Q: What is the target, and where does the binder sit on it?

A: It is a protein tyrosine phosphatase from Nitrospirota, possibly one domain of the full protein. The site is mostly loops, plus a helical tryptophan, and the 78-residue minibinder meets it chiefly with its first two helices. All structures and binding effects here are predicted from model-generated interfaces, not measured.

Q: These are the starting sequences.

Target: MSNSKTSCLSMQDLSIEKKTKILTVCTGNICRSPMAEGILRMIFQAHPSIVVSSAGTHALEGNPATEFSVLASMEKGIDITGHRARPLDGALIRSSSIILCMEPAHVEWLISLESSVYERVYNLADFSETTGSKRKIADPYGCSLREYRLCFAEINKCIHNFIVVGREKNLL

Binder: QSDDDRRRRRNRKRAITFAGYFIRALRKALEDGDEEKLRDLRRQATQFIDQFAPFAELFDDETLEIVRELRELLRRLA

In silico complex, binder last:
Amino acid sequence: MSNSKTSCLSMQDLSIEKKTKILTVCTGNICRSPMAEGILRMIFQAHPSIVVSSAGTHALEGNPATEFSVLASMEKGIDITGHRARPLDGALIRSSSIILCMEPAHVEWLISLESSVYERVYNLADFSETTGSKRKIADPYGCSLREYRLCFAEINKCIHNFIVVGREKNLL
Amino acid sequence: QSDDDRRRRRNRKRAITFAGYFIRALRKALEDGDEEKLRDLRRQATQFIDQFAPFAELFDDETLEIVRELRELLRRLA
């Protein structure tokens, strides 16, 4: 009788490293979410278990990030010139471990597509230290480079604050 | 070539869907008198039109017509 010390080597054969997939979301995927993606990639460049991407709720496929998004990012050593816009879909939502949105409307859109994502979706502005009446990272589209720089700085601050919380909760 | 054709077909469907959405959402915000939402939607719709523009010569007349309707709505609201 063969001893049934069954080979459970199939799990080892998969050789798939578990990854934490972080998705950033805005409307067009050409301003805010590409800048957020770039910031996260820089922060986690030494952490191969963390994968970062971005998408838009109403994005057409293929456009680059706006020039001012590229310039604001480059001023901080972050190169997003390779970015190409893509639309959000259910498969992308389901495969993401953490989803970072720029405003409540993005959160609502995500939940309407995949209600099960509720516990994994965050409004990034909730991690701002700035007090005020608004709970969103405003869309800089059509504004000056100065507005893009301010948007980048706000995203950067919120991301760093989110990471502190995420580490405390063992999400990261 | 072939990849461009597939992307173009996907973008055509999206362009029709998104343009229709923005037209309805803008009209709703106008009816409601929601000035903040109207401002946000106008910015978003303008961004969408600008994303559409590089592909415009590759789209059919039906797609171009609905985007033209959205552009006209934005102009009247400006």

Each mutant is built on the best design so far and compared with it. What does Y21M/F55H do?

A: The modelled interface deteriorates sharply. In helix 1, Y21 lies against target H58 and W109, while methionine keeps only W109. In the loop after helix 2, H55 hydrogen-bonds to target N63, which F55 simply touched. Losing the ring at 21 may be the greater cost.

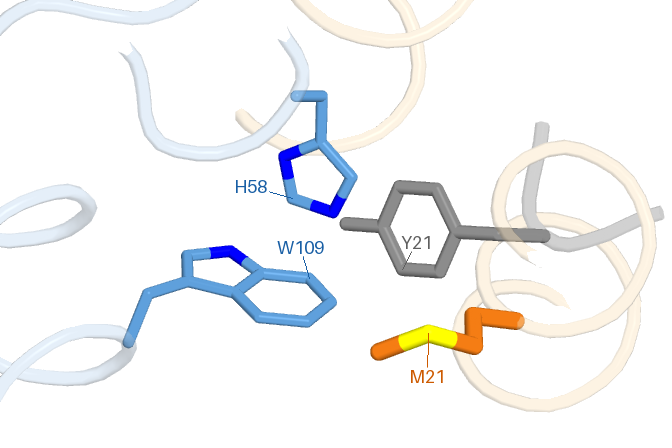
Y21M is shown with target H58 and W109, with the old side chain gray, the new one orange and target residues blue. Throughout, dashed lines are the polar contacts of just the one model drawn; the text goes by what most predictions agree on, which may be fewer bonds.

Q: What about N11R/F52W?

A: It is strongly disfavored by the calculation, with no reliable pose. N11 in helix 1 touched target L60 and hydrogen-bonded to the backbone of target E61, while F52 in helix 2 grazed that leucine. Either larger replacement might crowd the loop.

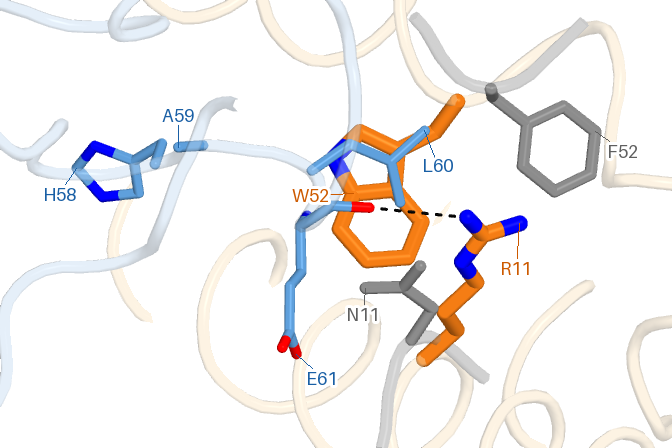
N11R and F52W are shown with target H58, A59, L60 and E61.

Q: And R14K/R43Y?

A: This mutant is expected to be a much weaker binder, and its placement is uncertain. R14 in helix 1 formed a salt bridge with target E61, and R43 in helix 2 hydrogen-bonded to the backbone of target Y141. Neither replacement has arginine's branched, hydrogen-bonding tip, which may matter.

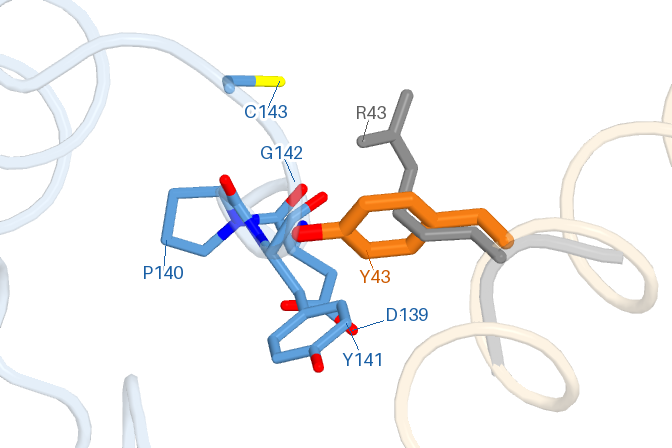
R43Y, laid onto the earlier design's pose, is shown with target D139 to C143.

Q: How does R43E/Q44K fare?

A: It is expected to hurt badly, and no dependable pose emerges. R43 lay against target D139, and its neighbor Q44 against target T27. Glutamate could be repelled by that aspartate, though the lysine may contribute too.

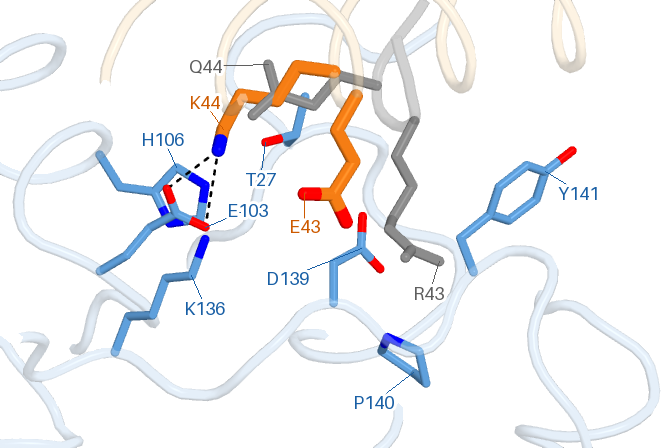
Q44K and R43E are shown with target T27, E103, K136, D139 and Y141.

Q: What happens with F18Y/R75E?

A: The modelled interface is about as good as before. Y18 in helix 1 keeps phenylalanine's contacts with target H58, A59 and L60 and adds a hydrogen bond to the alanine's backbone, without evident benefit. Position 75 in helix 3 stays clear of the target. The starting design is retained.

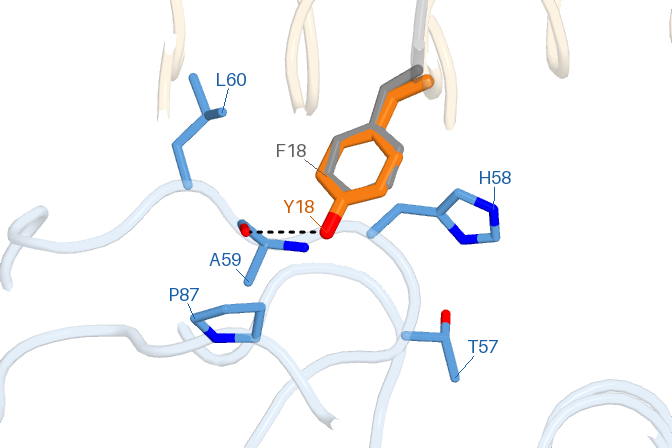
F18Y is shown with target H58, A59, L60 and P87.

Q: And R14M/F22I?

A: The calculation disfavors it. M14 touches target H58 and L60 but gives up the salt bridge to target E61. Further along helix 1, I22 loses the phenylalanine's contact with target H58. Either loss could explain the result.

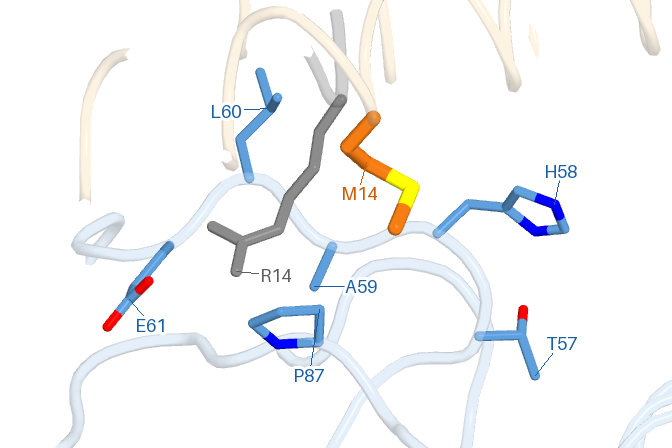
R14M is shown with target H58, L60, E61 and P87.

Q: What does F18Y/D50I do?

A: It is expected to be a weaker binder. I50 in helix 2 still touches target Y141 but cannot make aspartate's hydrogen bond to it. Y18 bonds to the backbone of target A59 but slips off target L60. Since F18Y was tolerated earlier, D50I is the likelier cause.

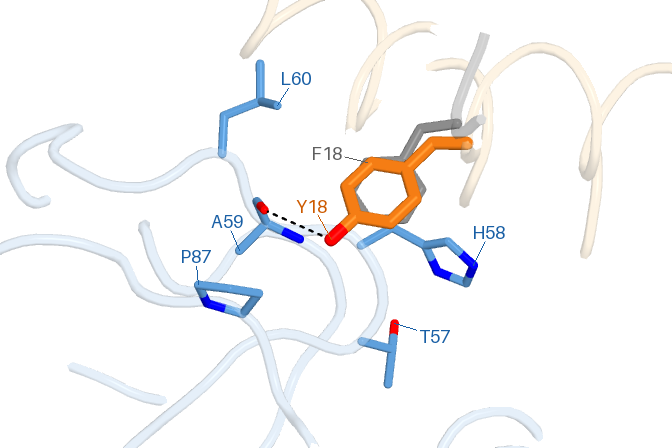
F18Y is shown with target H58, A59, L60 and P87.

Q: How about R43K/F52E?

A: It is heavily disfavored by the calculation and cannot be placed with confidence. Lysine keeps the charge but may not reproduce R43's bond to the backbone of target Y141. Glutamate replaces a ring that may support the binder's own core, so the cause is ambiguous.

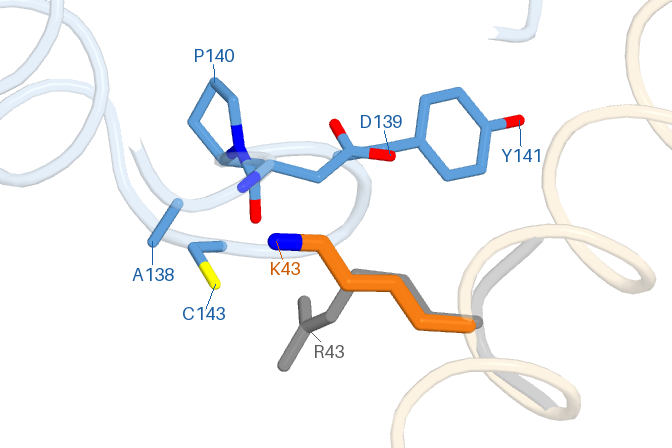
R43K, laid onto the earlier design's pose, is shown with target D139, P140 and Y141.

Q: And F18Y/F55H?

A: The modelled interface improves, and both mutations are carried forward. Y18 bonds to the backbone of target A59, while H55 only brushes target N63. Binder E36 gains a salt bridge to target K136, and binder R43 a bond to the backbone of target D139, although binder Q51 loses backbone hydrogen bonds. These mixed changes give no clear explanation.

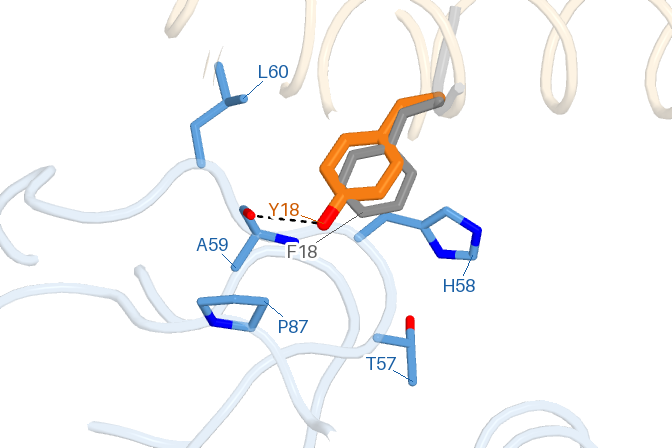
F18Y is shown with target H58, A59, L60 and P87.

Q: What comes of N11D/Q51L?

A: A much weaker binder is expected, with no trustworthy pose. Aspartate brings negative charge beside target E61 and lacks the amide with which N11 could donate a bond to its backbone. In helix 2, Q51 touched target I30 and bonded to target N63; branched leucine may fit there poorly.

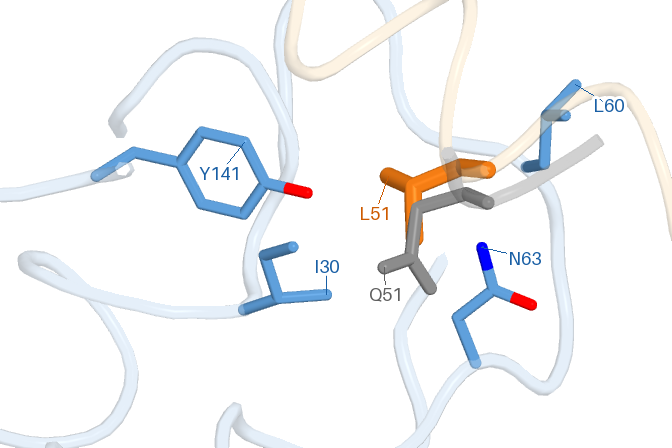
Q51L is shown with target I30, L60, N63 and Y141.

Q: And F22Y/R43D?

A: The modelled interface deteriorates greatly. Y22 still meets target H58, but short, acidic D43 loses arginine's bonds to the backbone of target D139 and Y141. Binder Y18 also comes off target A59 and L60. Losing R43 is the likelier cause, consistent with its other replacements.

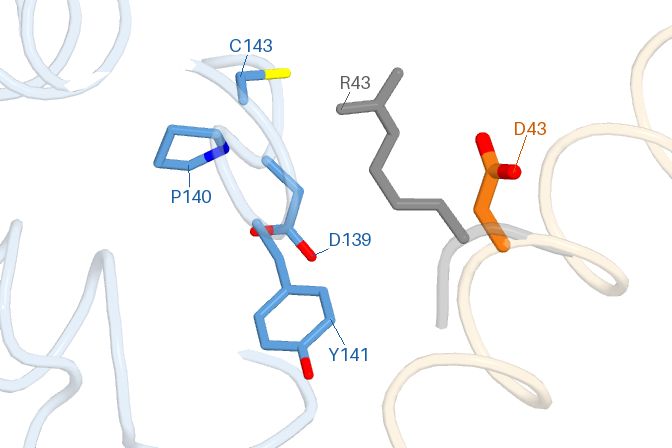
R43D is shown with target D139, P140, Y141 and C143.

Q: What about R7F/A15R in helix 1?

A: It is expected to hurt considerably. Position 7 trades target E61 for L60, and binder R10 loses its salt bridge to that glutamate. A15 grazed target L60, whereas R15 makes no lasting contact, perhaps because a long, charged side chain suits the leucine poorly.

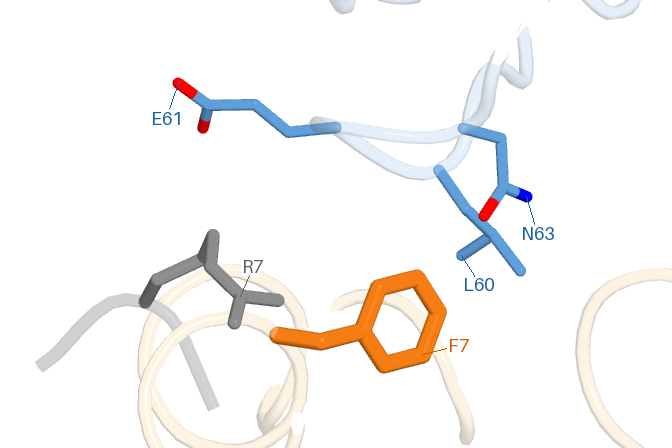
R7F is shown with target L60, E61 and N63, with the old binder laid onto the new pose.

Q: How does R14M/Q47R fare?

A: The calculation strongly disfavors it. M14 forfeits the salt bridge to target E61. In helix 2, Q47 touched target I30 and hydrogen-bonded to target D139. R47 forms a salt bridge with that aspartate but leaves the isoleucine and approaches target R32, where repulsion may offset the gain.

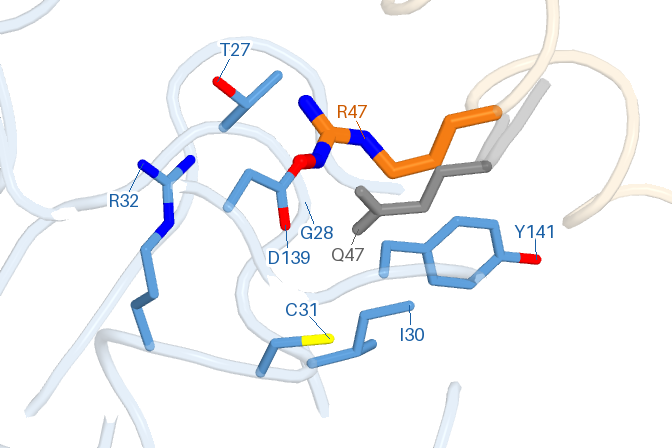
Q47R is shown with target T27, I30, R32, D139 and Y141.

Q: And Q44D/P54F?

A: It is expected to be a stronger binder and becomes the best design so far. At the end of helix 2, P54 had no lasting contact, whereas F54 rests against target N63 and P64, and binder H55 now engages target L60 and N63. D44 still touches target T27 but sits near the like-charged target D139. The new ring plausibly drives the gain, though it is not tested alone.

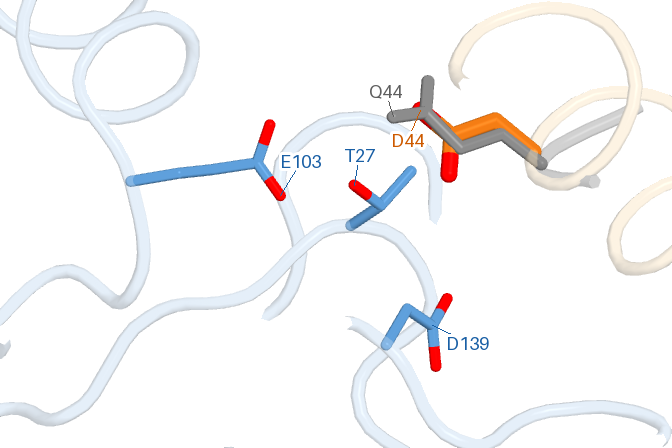
Q44D is shown with target T27, E103 and D139.

Q: What does R7K/R14Y do?

A: The modelled interface deteriorates. K7 preserves the contact with target E61. Y14 still touches target P87 but cannot form the salt bridge to the glutamate, which is probably the main cost.

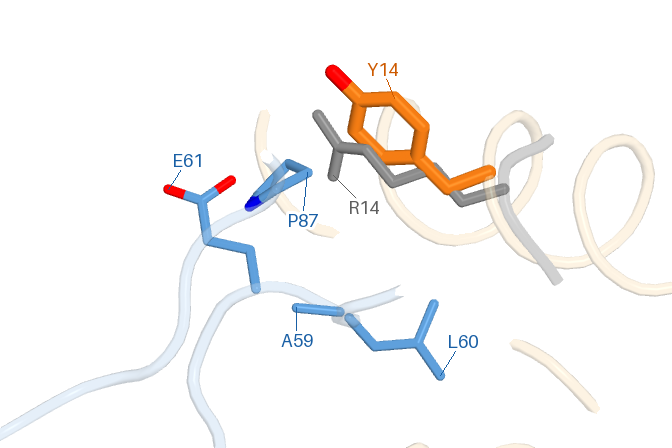
R14Y is shown with target L60, E61 and P87.

Q: And Y21F/E65A?

A: The calculation is essentially indifferent, so neither is kept. F21 contacts target H58 and W109 just as tyrosine does, suggesting that the ring matters more than the hydroxyl. Position 65 in helix 3 stays off the target.

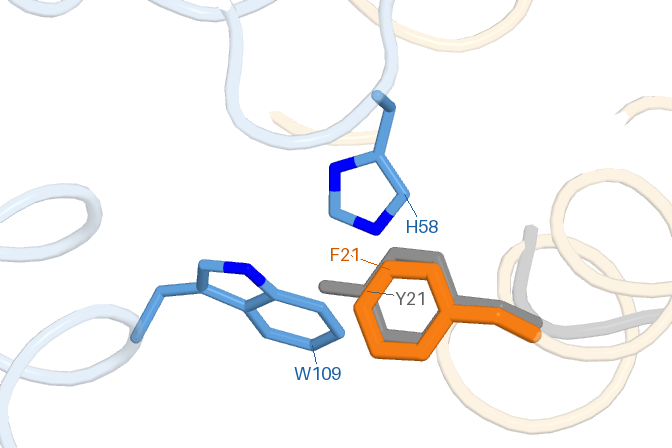
Y21F is shown with target H58 and W109.

Q: What about R14Q/F54Y?

A: It is expected to hurt. Y54 keeps the contacts with target N63 and P64, but neutral Q14 loses the salt bridge to target E61 and only skims target L60 and P87. That again points to the missing arginine.

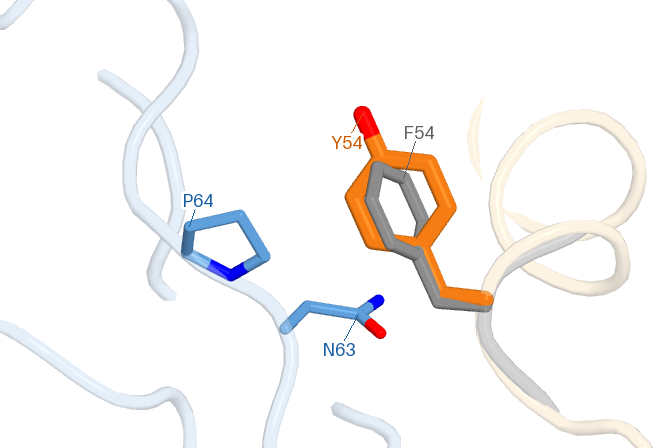
F54Y is shown with target N63 and P64.

Q: And A15I/Q51M?

A: This mutant is favored by the calculation, and both mutations are kept. I15 settles against target L60, which alanine scarcely reached. M51 keeps glutamine's contacts with target I30 and N63, bonds to the latter through backbone, and adds target G28 and A59. Better nonpolar filling is a plausible reason, and flexible methionine may fit where leucine might not, but neither mutation is isolated.

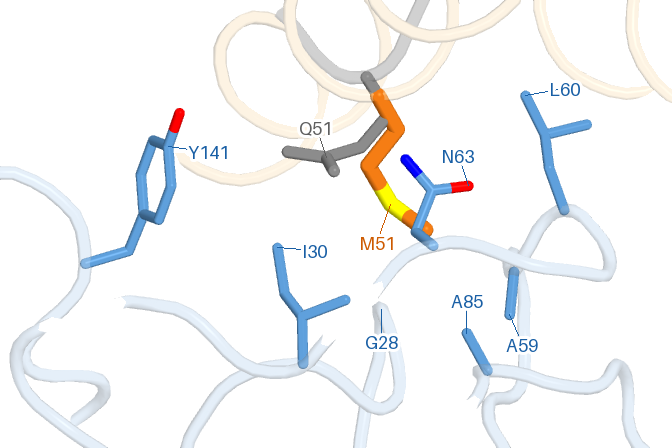
Q51M is shown with target G28, I30, A59, L60 and N63.

Q: Which design is best overall?

A: The one carrying A15I/F18Y/Q44D/Q51M/P54F/F55H. It is predicted to be a far stronger binder than the start, with a confidently modelled interface.

Its sequence is: QSDDDRRRRRNRKRIITYAGYFIRALRKALEDGDEEKLRDLRRDATQFIDMFAFHAELFDDETLEIVRELRELLRRLA

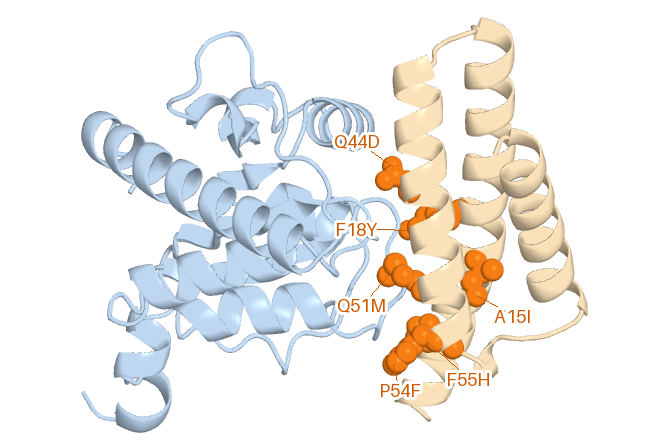
The whole final complex is shown with the target pale blue, the binder pale orange and side chains that differ from the start as orange spheres.

Q: What does this target want from a binder?

A: The predictions favor arginine at binder positions 14 and 43, facing target E61 and D139; every mutant replacing either is disfavored. They also favor keeping N11 against the backbone of target E61, Q47 bonded to target D139, and D50 bonded to target Y141.

Around these polar contacts, they favor aromatic rings at binder 18, 21 and 22 against target H58, with 21 also reaching target W109. The best design adds isoleucine at 15 against target L60, methionine at 51 beside target I30 and A59, a ring at 54 over target P64, and histidine at 55 by target N63.

They argue against acids at binder 11 or 43, arginine at 11, 15 or 47, and replacing F52. Because the mutations come in pairs, each of these single-position preferences remains an inference.